# Side-chain changes in a nanobody directed at a DUF1059 protein

The target is a DUF1059 domain-containing protein from Salegentibacter. The site addressed here comprises an exposed strand, its flanking loops and an adjacent helical face.

Target sequence: MKVYHCRDAGFECKLEIHGDDKEEILRLAEIHALKVHGQEPSDQMREDMERLVRNEKHSPADDVKMNQ

Starting nanobody (VHH): QVQLQESGGGLVQAGGSLTLSCAVSGLTFSNYYMGWFRQAPGKEREFVAAINSRGSITYYTDSVKGRFTISRDNAKNTVFLQMNSLKPEDTAVYYCAAGDARYDLDDLYLGNADYWGQGTQVTVSS

Backbone model:
């Protein structure tokens, strides 16, 4: 399970996006930045966001189920 | 007729747990993303969590990080909120909400849901 924190991208925003698929999280983060924060997508923004997606703290059983 | 019916609220001591449920009827549940909001006395309603139609993506507000888990069972037309490590600050009426999955989850995040439940009270004592 992976997580993106909108606040880490420099926005005043409490949103966390969680999922198993990093690419889906990144697409949603870009849509959110545009729709909620008015920030147009760019290759640089995508690269910055990729560095911000992190693995979530979870149980050992969750690690086995979520290991892709 | 669309109905969203919350249950599972109650009084619990700080550090305790509750599971909220929202039973949904009158719509094709798998076409809707679902969310939970809460409203404490004297405050505006705030976003808590949301889940997309397949359950592959979840949104949370940062204040519930690691303590709350949203999930759904599309066979039972039900969305859940598992609330652990409850704090007095979690005291509120919790509302279930549904948004058409043809729109993005940010509409639900912003509070623009198509349907709302009646709410269930959660009270966390210190």
């Amino acid at each position: 399970m992976k997580v993106y924190h909108c606040r880490d991208a420099g926005f005043e925003c409490k949103l966390e996006i969680h999922g198993d698929d990093k690419e889906e999280i990144l697409r949603l983060a870009e849509i959110h930045a545009l729709k909620v924060h008015g920030q147009e997508p760019s290759d640089q923004m995508r690269e910055d966001m990729e560095r911000l997606v992190r693995n979530e703290k979870h149980s050992p059983a969750d690690d086995v189920k979520m290991n892709q | 007729q669309v109905q969203l019916q919350e249950s599972g609220g109650g009084l619990v001591q700080a550090g305790g747990s509750l599971t909220l449920s929202c039973a949904v009827s009158g719509l094709t549940f798998s076409n809707y993303y679902m969310g939970w909001f809460r409203q404490a006395p004297g405050k505006e309603r705030e976003f808590v969590a949301a889940i997309n139609s397949r359950g592959s993506i979840t949104y949370y507000t940062d204040s519930v990080k690691g303590r709350f888990t949203i999930s759904r069972d599309n066979a039972k037309n039900t969305v859940f909120l598992q609330m652990n490590s409850l704090k007095p600050e979690d005291t509120a009426v919790y509302y279930c909400a549904a948004g058409d999955a043809r729109y993005d989850l940010d509409d639900l995040y912003l509070g623009n849901a198509d349907y709302w439940g009646q709410g269930t009270q959660v009270t966390v004592s210190s």

Every structure and binding outcome described here comes from computation rather than experiment. Numbering is sequential along each chain, following no antibody scheme, and residues belong to the binder unless assigned to the target.

In the starting model, Thr58, Tyr60 and Asp62 form backbone hydrogen bonds with target His18, Glu16 and Lys14, respectively, while CDR3 meets the helical face. Each variant derives from, and is compared with, the best design so far, called the incumbent.

## 1. Proline in place of Leu105

Leu105, in CDR3, has no steady contact with the target. Proline here yields a binder predicted to grip less firmly than the incumbent, and is set aside. It only grazes target Leu28, so the contacts do not explain the loss; its ring may constrain the loop unfavourably.

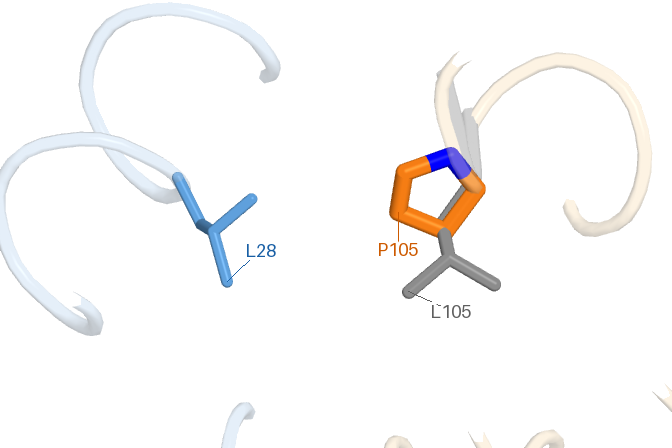
Proline (orange) in place of Leu105 (gray), with target Leu28 (blue). Here and below, any dashes link polar atoms that lie close in one sampled model; some don't hold up in repeat predictions, and the text doesn't count them.

## 2. Lysine in place of Arg54, phenylalanine in place of Thr58, methionine in place of Leu110

In CDR2, Arg54 forms a salt bridge with target Glu24, and Thr58 pairs backbones with target His18. Leu110, in CDR3, brushes target Val36. Together the changes are expected to strengthen the complex, and this variant becomes the incumbent.

Lys54 gives up the salt bridge. Phe58 keeps the backbone bond and lies against target Met1 and His18, while Met110 rests on target Lys35 and Val36. The added packing plausibly outweighs the lost charge pair, although no single change can be credited.

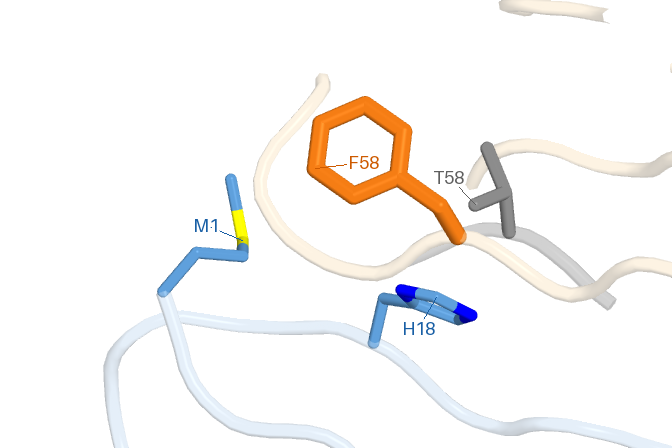
Phenylalanine in place of Thr58, with target Met1 and His18.

## 3. Threonine in place of Ser56, lysine in place of Ile57, glycine in place of Asp104

In CDR2, Ser56 skims target His18, Gly19, Asp20 and Glu24, and Ile57 sits against target Glu24 and Leu28. Asp104, in CDR3, forms a salt bridge with target Lys35. Relative to the incumbent, predicted binding deteriorates sharply, and the variant is dropped. No reliable pose emerges, but glycine cannot supply the salt bridge, and lysine may suit the leucine contact poorly.

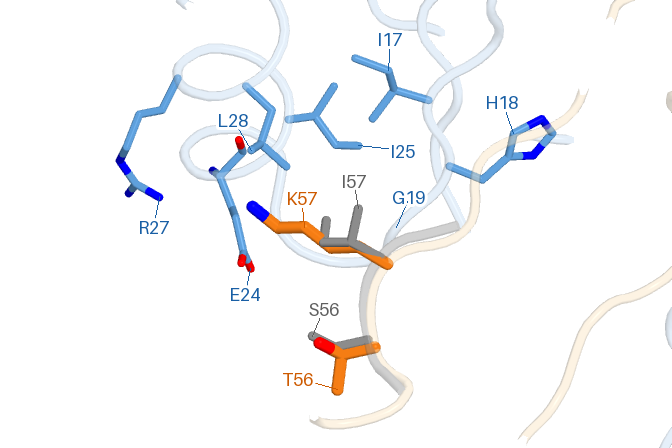
Lysine in place of Ile57 and threonine in place of Ser56, overlaid on the incumbent's pose, with target His18, Gly19, Glu24 and Leu28.

## 4. Valine in place of Ile57, threonine in place of Phe58, valine in place of Tyr109

Ile57 contacts target Glu24 and Leu28, Phe58 covers target Met1 and His18, and Tyr109, in CDR3, lies against target Leu15, His32 and Val36. Modelled binding with these changes worsens greatly, so the incumbent stands. The variant cannot be placed with confidence. All three side chains shrink, which suggests lost packing.

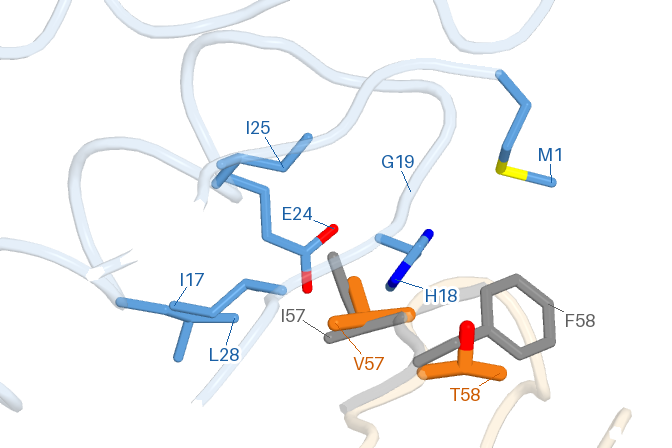
Valine in place of Ile57 and threonine in place of Phe58, with target Met1, His18, Glu24 and Leu28.

## 5. Arginine in place of Lys54, methionine in place of Tyr109

Lys54 has no stable partner, whereas Tyr109 touches target Leu15, His32 and Val36. The variant shows much poorer predicted binding and is discarded. Arg54 does not recover its salt bridge, and Met109 retains target Leu15 and His32 but loses Val36. Removal of the broad aromatic ring is the likelier cause, though it is not tested alone.

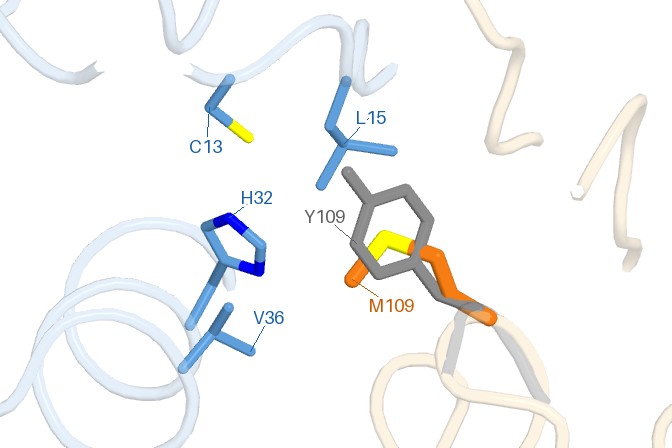
Methionine in place of Tyr109, with target Cys13, Leu15, His32 and Val36.

## 6. Lysine in place of Ile57, isoleucine in place of Asp104, methionine in place of Tyr109

On the target, Ile57 meets Glu24 and Leu28, Asp104 pairs with Lys35, and Tyr109 spans Leu15, His32 and Val36. When these changes enter the incumbent, computed binding is greatly weakened, and none is kept. The binding geometry is uncertain, but losing a charge pair and two well-fitted side chains could account for the result.

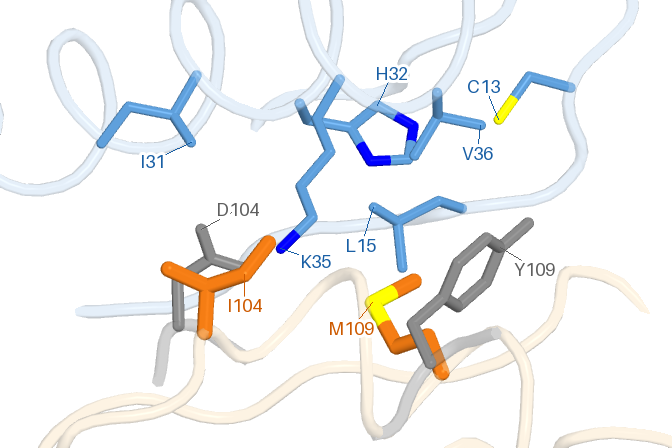
Isoleucine in place of Asp104 and methionine in place of Tyr109, overlaid on the incumbent's pose, with target Leu15, His32, Lys35 and Val36.

## 7. Asparagine in place of Phe58, glutamate in place of Tyr109

Phe58 rests on target Met1 and His18, and Tyr109 on target Leu15, His32 and Val36. Replacing both yields a binder expected to grip far less firmly, and the incumbent remains. The model offers no dependable pose; smaller polar groups presumably cover these largely nonpolar patches less well than rings do.

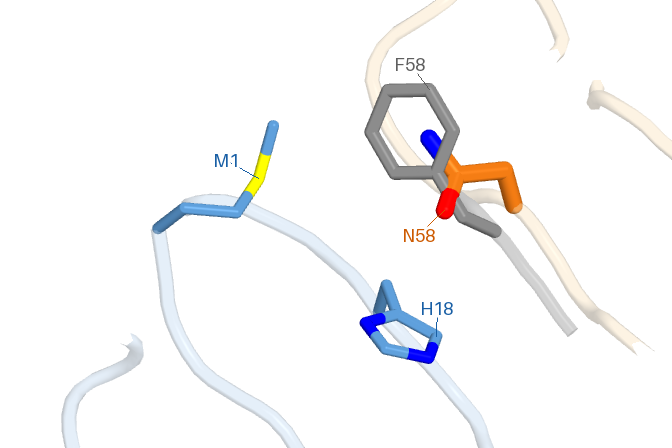
Asparagine in place of Phe58, with target Met1 and His18.

## 8. Aspartate in place of Ser56, arginine in place of Tyr59, asparagine in place of Asp104

Ser56 lightly touches a patch including target Asp20 and Glu24. Tyr59, also in CDR2, lies on target Leu15 and Ile17, and Asp104 pairs with target Lys35. The changes are expected to weaken the complex severely and are not retained. The pose is unresolved, but an acid beside acids, a charge against hydrophobic residues and a neutralised salt bridge could each contribute.

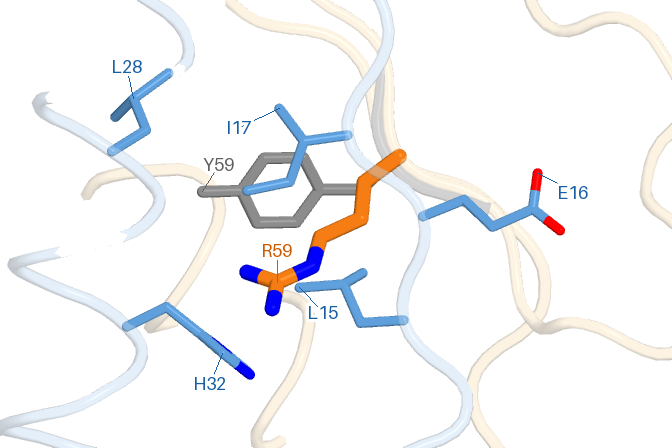
Arginine in place of Tyr59, overlaid on the incumbent's pose, with target Leu15, Glu16 and Ile17.

## 9. Asparagine in place of Tyr33, threonine in place of Asp106

Tyr33, in CDR1, makes no lasting target contact. Asp106, in CDR3, hydrogen-bonds to target His32, including its backbone, and touches target Val36. Relative to the incumbent, predicted binding improves, and both changes are carried forward.

Asn33 likewise has no steady partner, while Thr106 loses the hydrogen bonds and fits against target His32 and Lys35. The contacts do not readily explain the gain. A neutral residue may be less costly to bury at 106, but an indirect effect of Asn33 cannot be excluded.

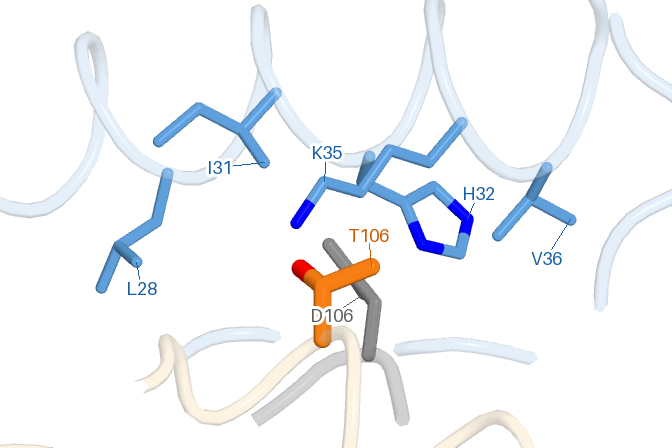
Threonine in place of Asp106, with target His32, Lys35 and Val36.

## 10. Leucine in place of Asp104

Asp104 now leans on target Ile31 as well as pairing with target Lys35. Modelled binding with leucine worsens greatly, so aspartate stays. No trustworthy pose is obtained. Leucine branches as aspartate does but is nonpolar, which points to the carboxylate as the important feature.

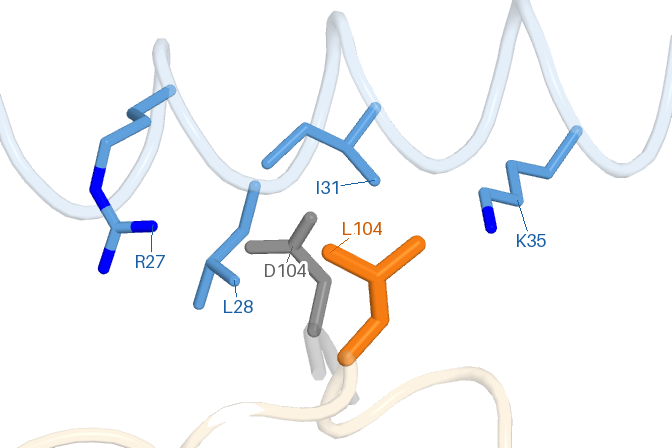
Leucine in place of Asp104, with target Arg27, Leu28, Ile31 and Lys35.

## 11. Glycine in place of Met110

In the incumbent, Met110 rests on target Val36. The glycine variant shows far poorer computed binding and is rejected. Its placement is uncertain, but removing the side chain probably sacrifices hydrophobic contact and may also loosen CDR3.

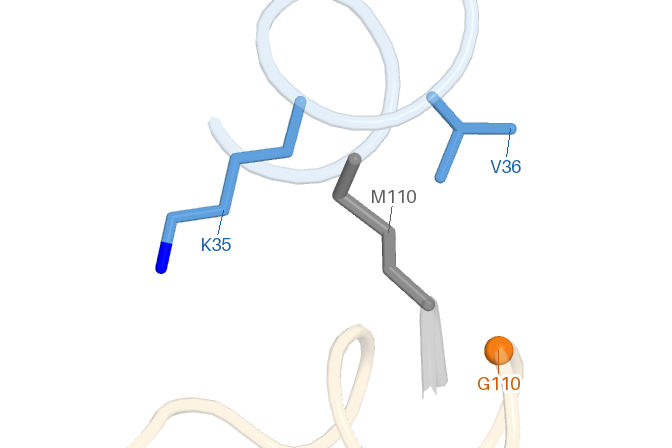
Glycine in place of Met110, with target Lys35 and Val36.

## 12. Asparagine in place of Thr106

Thr106 sits against target His32 and Lys35. When asparagine is introduced, predicted binding is improved, giving a new incumbent. Asn106 hydrogen-bonds to target His32 and to the backbone of target Leu28, and nestles against target Ile31 and His32. Its amide can both donate and accept hydrogen bonds, so it seems to provide the polar anchoring that threonine lacks here without aspartate's charge.

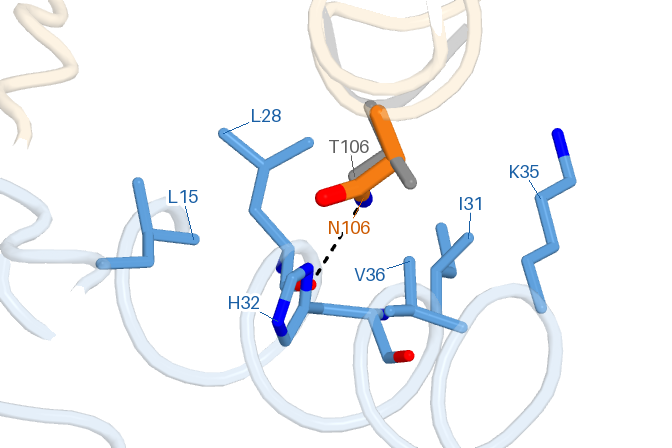
Asparagine in place of Thr106, with target Leu28, Ile31, His32 and Lys35.

## 13. Glutamine in place of Asp104

Asp104 holds its salt bridge with target Lys35. Glutamine yields a binder predicted to grip much less firmly, and is not adopted. Gln104 touches target Ile31, but the bridge disappears, as does Met110's contact with target Lys35. Taken with the leucine variant, this suggests that the position needs negative charge and that polarity alone is insufficient.

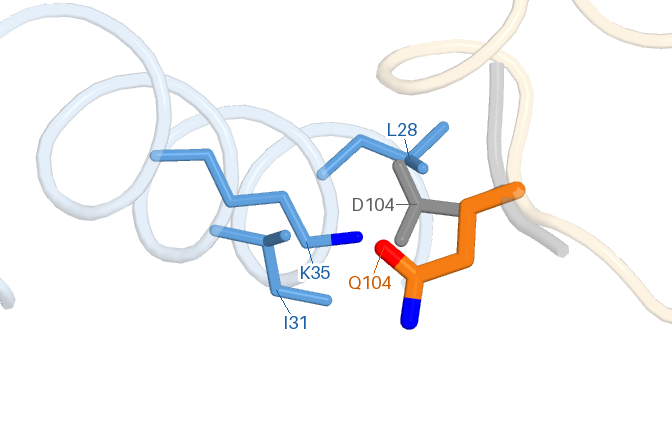
Glutamine in place of Asp104, with target Leu28, Ile31 and Lys35.

## 14. Histidine in place of Ser56, tyrosine in place of Ile57, leucine in place of Tyr59

Ser56 brushes target His18, Gly19 and Asp20, Ile57 meets target Glu24 and Leu28, and Tyr59 covers target Leu15 and Ile17. The combination is expected to weaken the complex greatly, leaving the incumbent in place.

His56 and Leu59 keep their predecessors' partners, and Tyr57 additionally reaches target Gly19 and Ile25. Asp104, however, trades its salt bridge for contact with target Ile31. The bulkier residue at 57 may shift the binder, though the other changes could also be responsible.

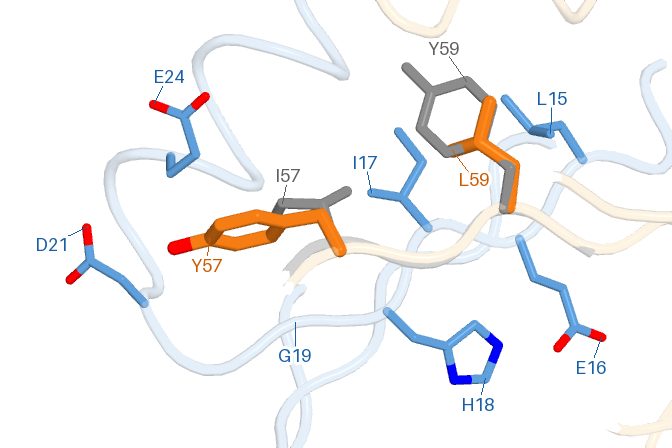
Tyrosine in place of Ile57 and leucine in place of Tyr59, with target Leu15, Ile17, Gly19 and Glu24.

## 15. Valine in place of Ile57

Ile57 lies against target Glu24 and Leu28. Predicted binding with valine holds at about the same level, and the incumbent keeps isoleucine. Val57 retains only target Leu28, which appears to suffice. The loss in variant 4 therefore probably owes more to positions 58 and 109.

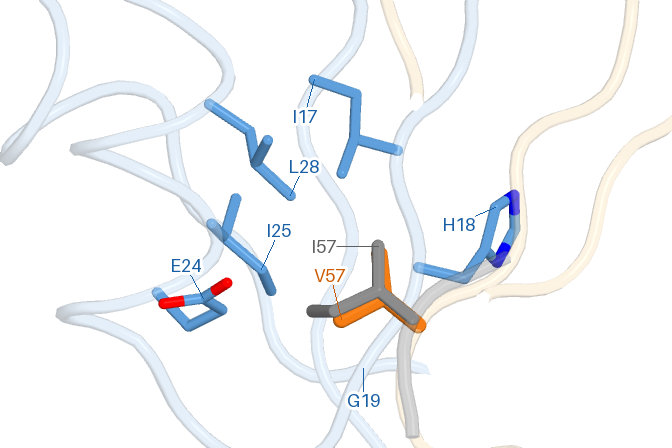
Valine in place of Ile57, with target Glu24, Ile25 and Leu28.

## 16. Phenylalanine in place of Ile57, glutamate in place of Asp107

Ile57 contacts target Glu24 and Leu28, while Asp107, in CDR3, forms a salt bridge with target Lys35. The variant shows much poorer modelled binding and is set aside. Glu107 preserves the bridge and Phe57 adds target Gly19, Asp21 and Ile25, so the contacts do not explain the decline. Crowding by a ring would fit variant 14 too, but the longer acid may also strain CDR3.

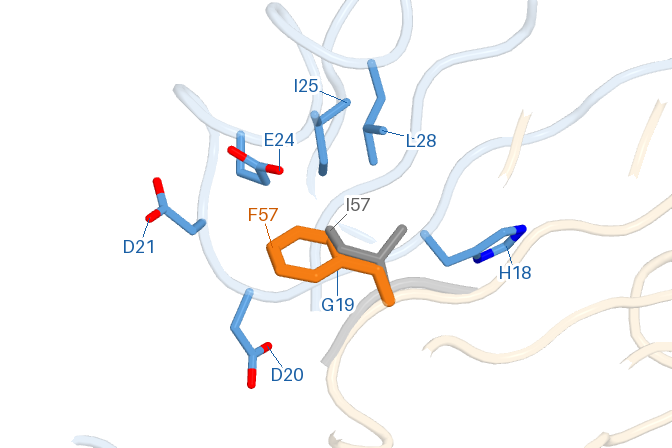
Phenylalanine in place of Ile57, with target Gly19, Asp21, Glu24, Ile25 and Leu28.

## The resulting design and the target's preferences

The best design overall is variant 12, predicted to bind far better than the start and modelled with a confident interface. It carries Asn33, Lys54, Phe58, Asn106 and Met110.

Final sequence: QVQLQESGGGLVQAGGSLTLSCAVSGLTFSNYNMGWFRQAPGKEREFVAAINSKGSIFYYTDSVKGRFTISRDNAKNTVFLQMNSLKPEDTAVYYCAAGDARYDLNDLYMGNADYWGQGTQVTVSS

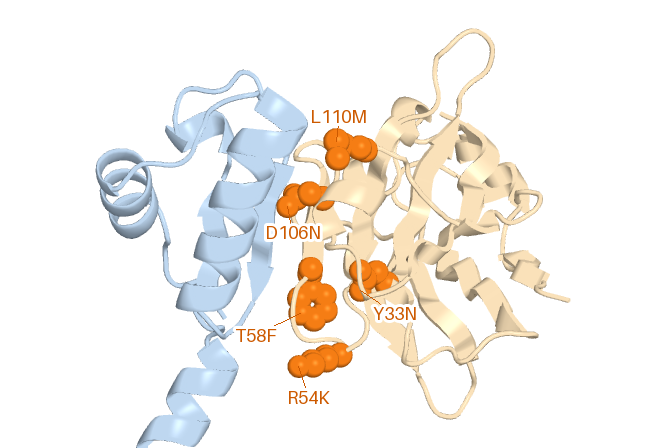
The final complex, with the target pale blue, the binder pale orange and side chains differing from the start as orange spheres.

Along the target's strand and adjoining loop, the favoured models keep backbone pairing through binder positions 58, 60 and 62. Framework residues Asp62 and Lys65, never varied, add a salt bridge to target Arg7 and contact with target Glu16, respectively. The predictions favour aromatic rings at 58, over target Met1 and His18, at 59, over target Leu15 and Ile17, and at 109, across target Leu15, His32 and Val36, although this evidence comes from combined changes.

On the helical face, they favour aspartate at 104, joining Asp107 at target Lys35; a neutral amide at 106 for target Leu28 and His32; a substantial hydrophobic side chain at 110 for target Val36; and a compact branched one at 57 for target Leu28. They argue most directly against neutralising 104 or reducing 110 to glycine, and more tentatively against lysine or rings at 57 and charges at 59 or 109.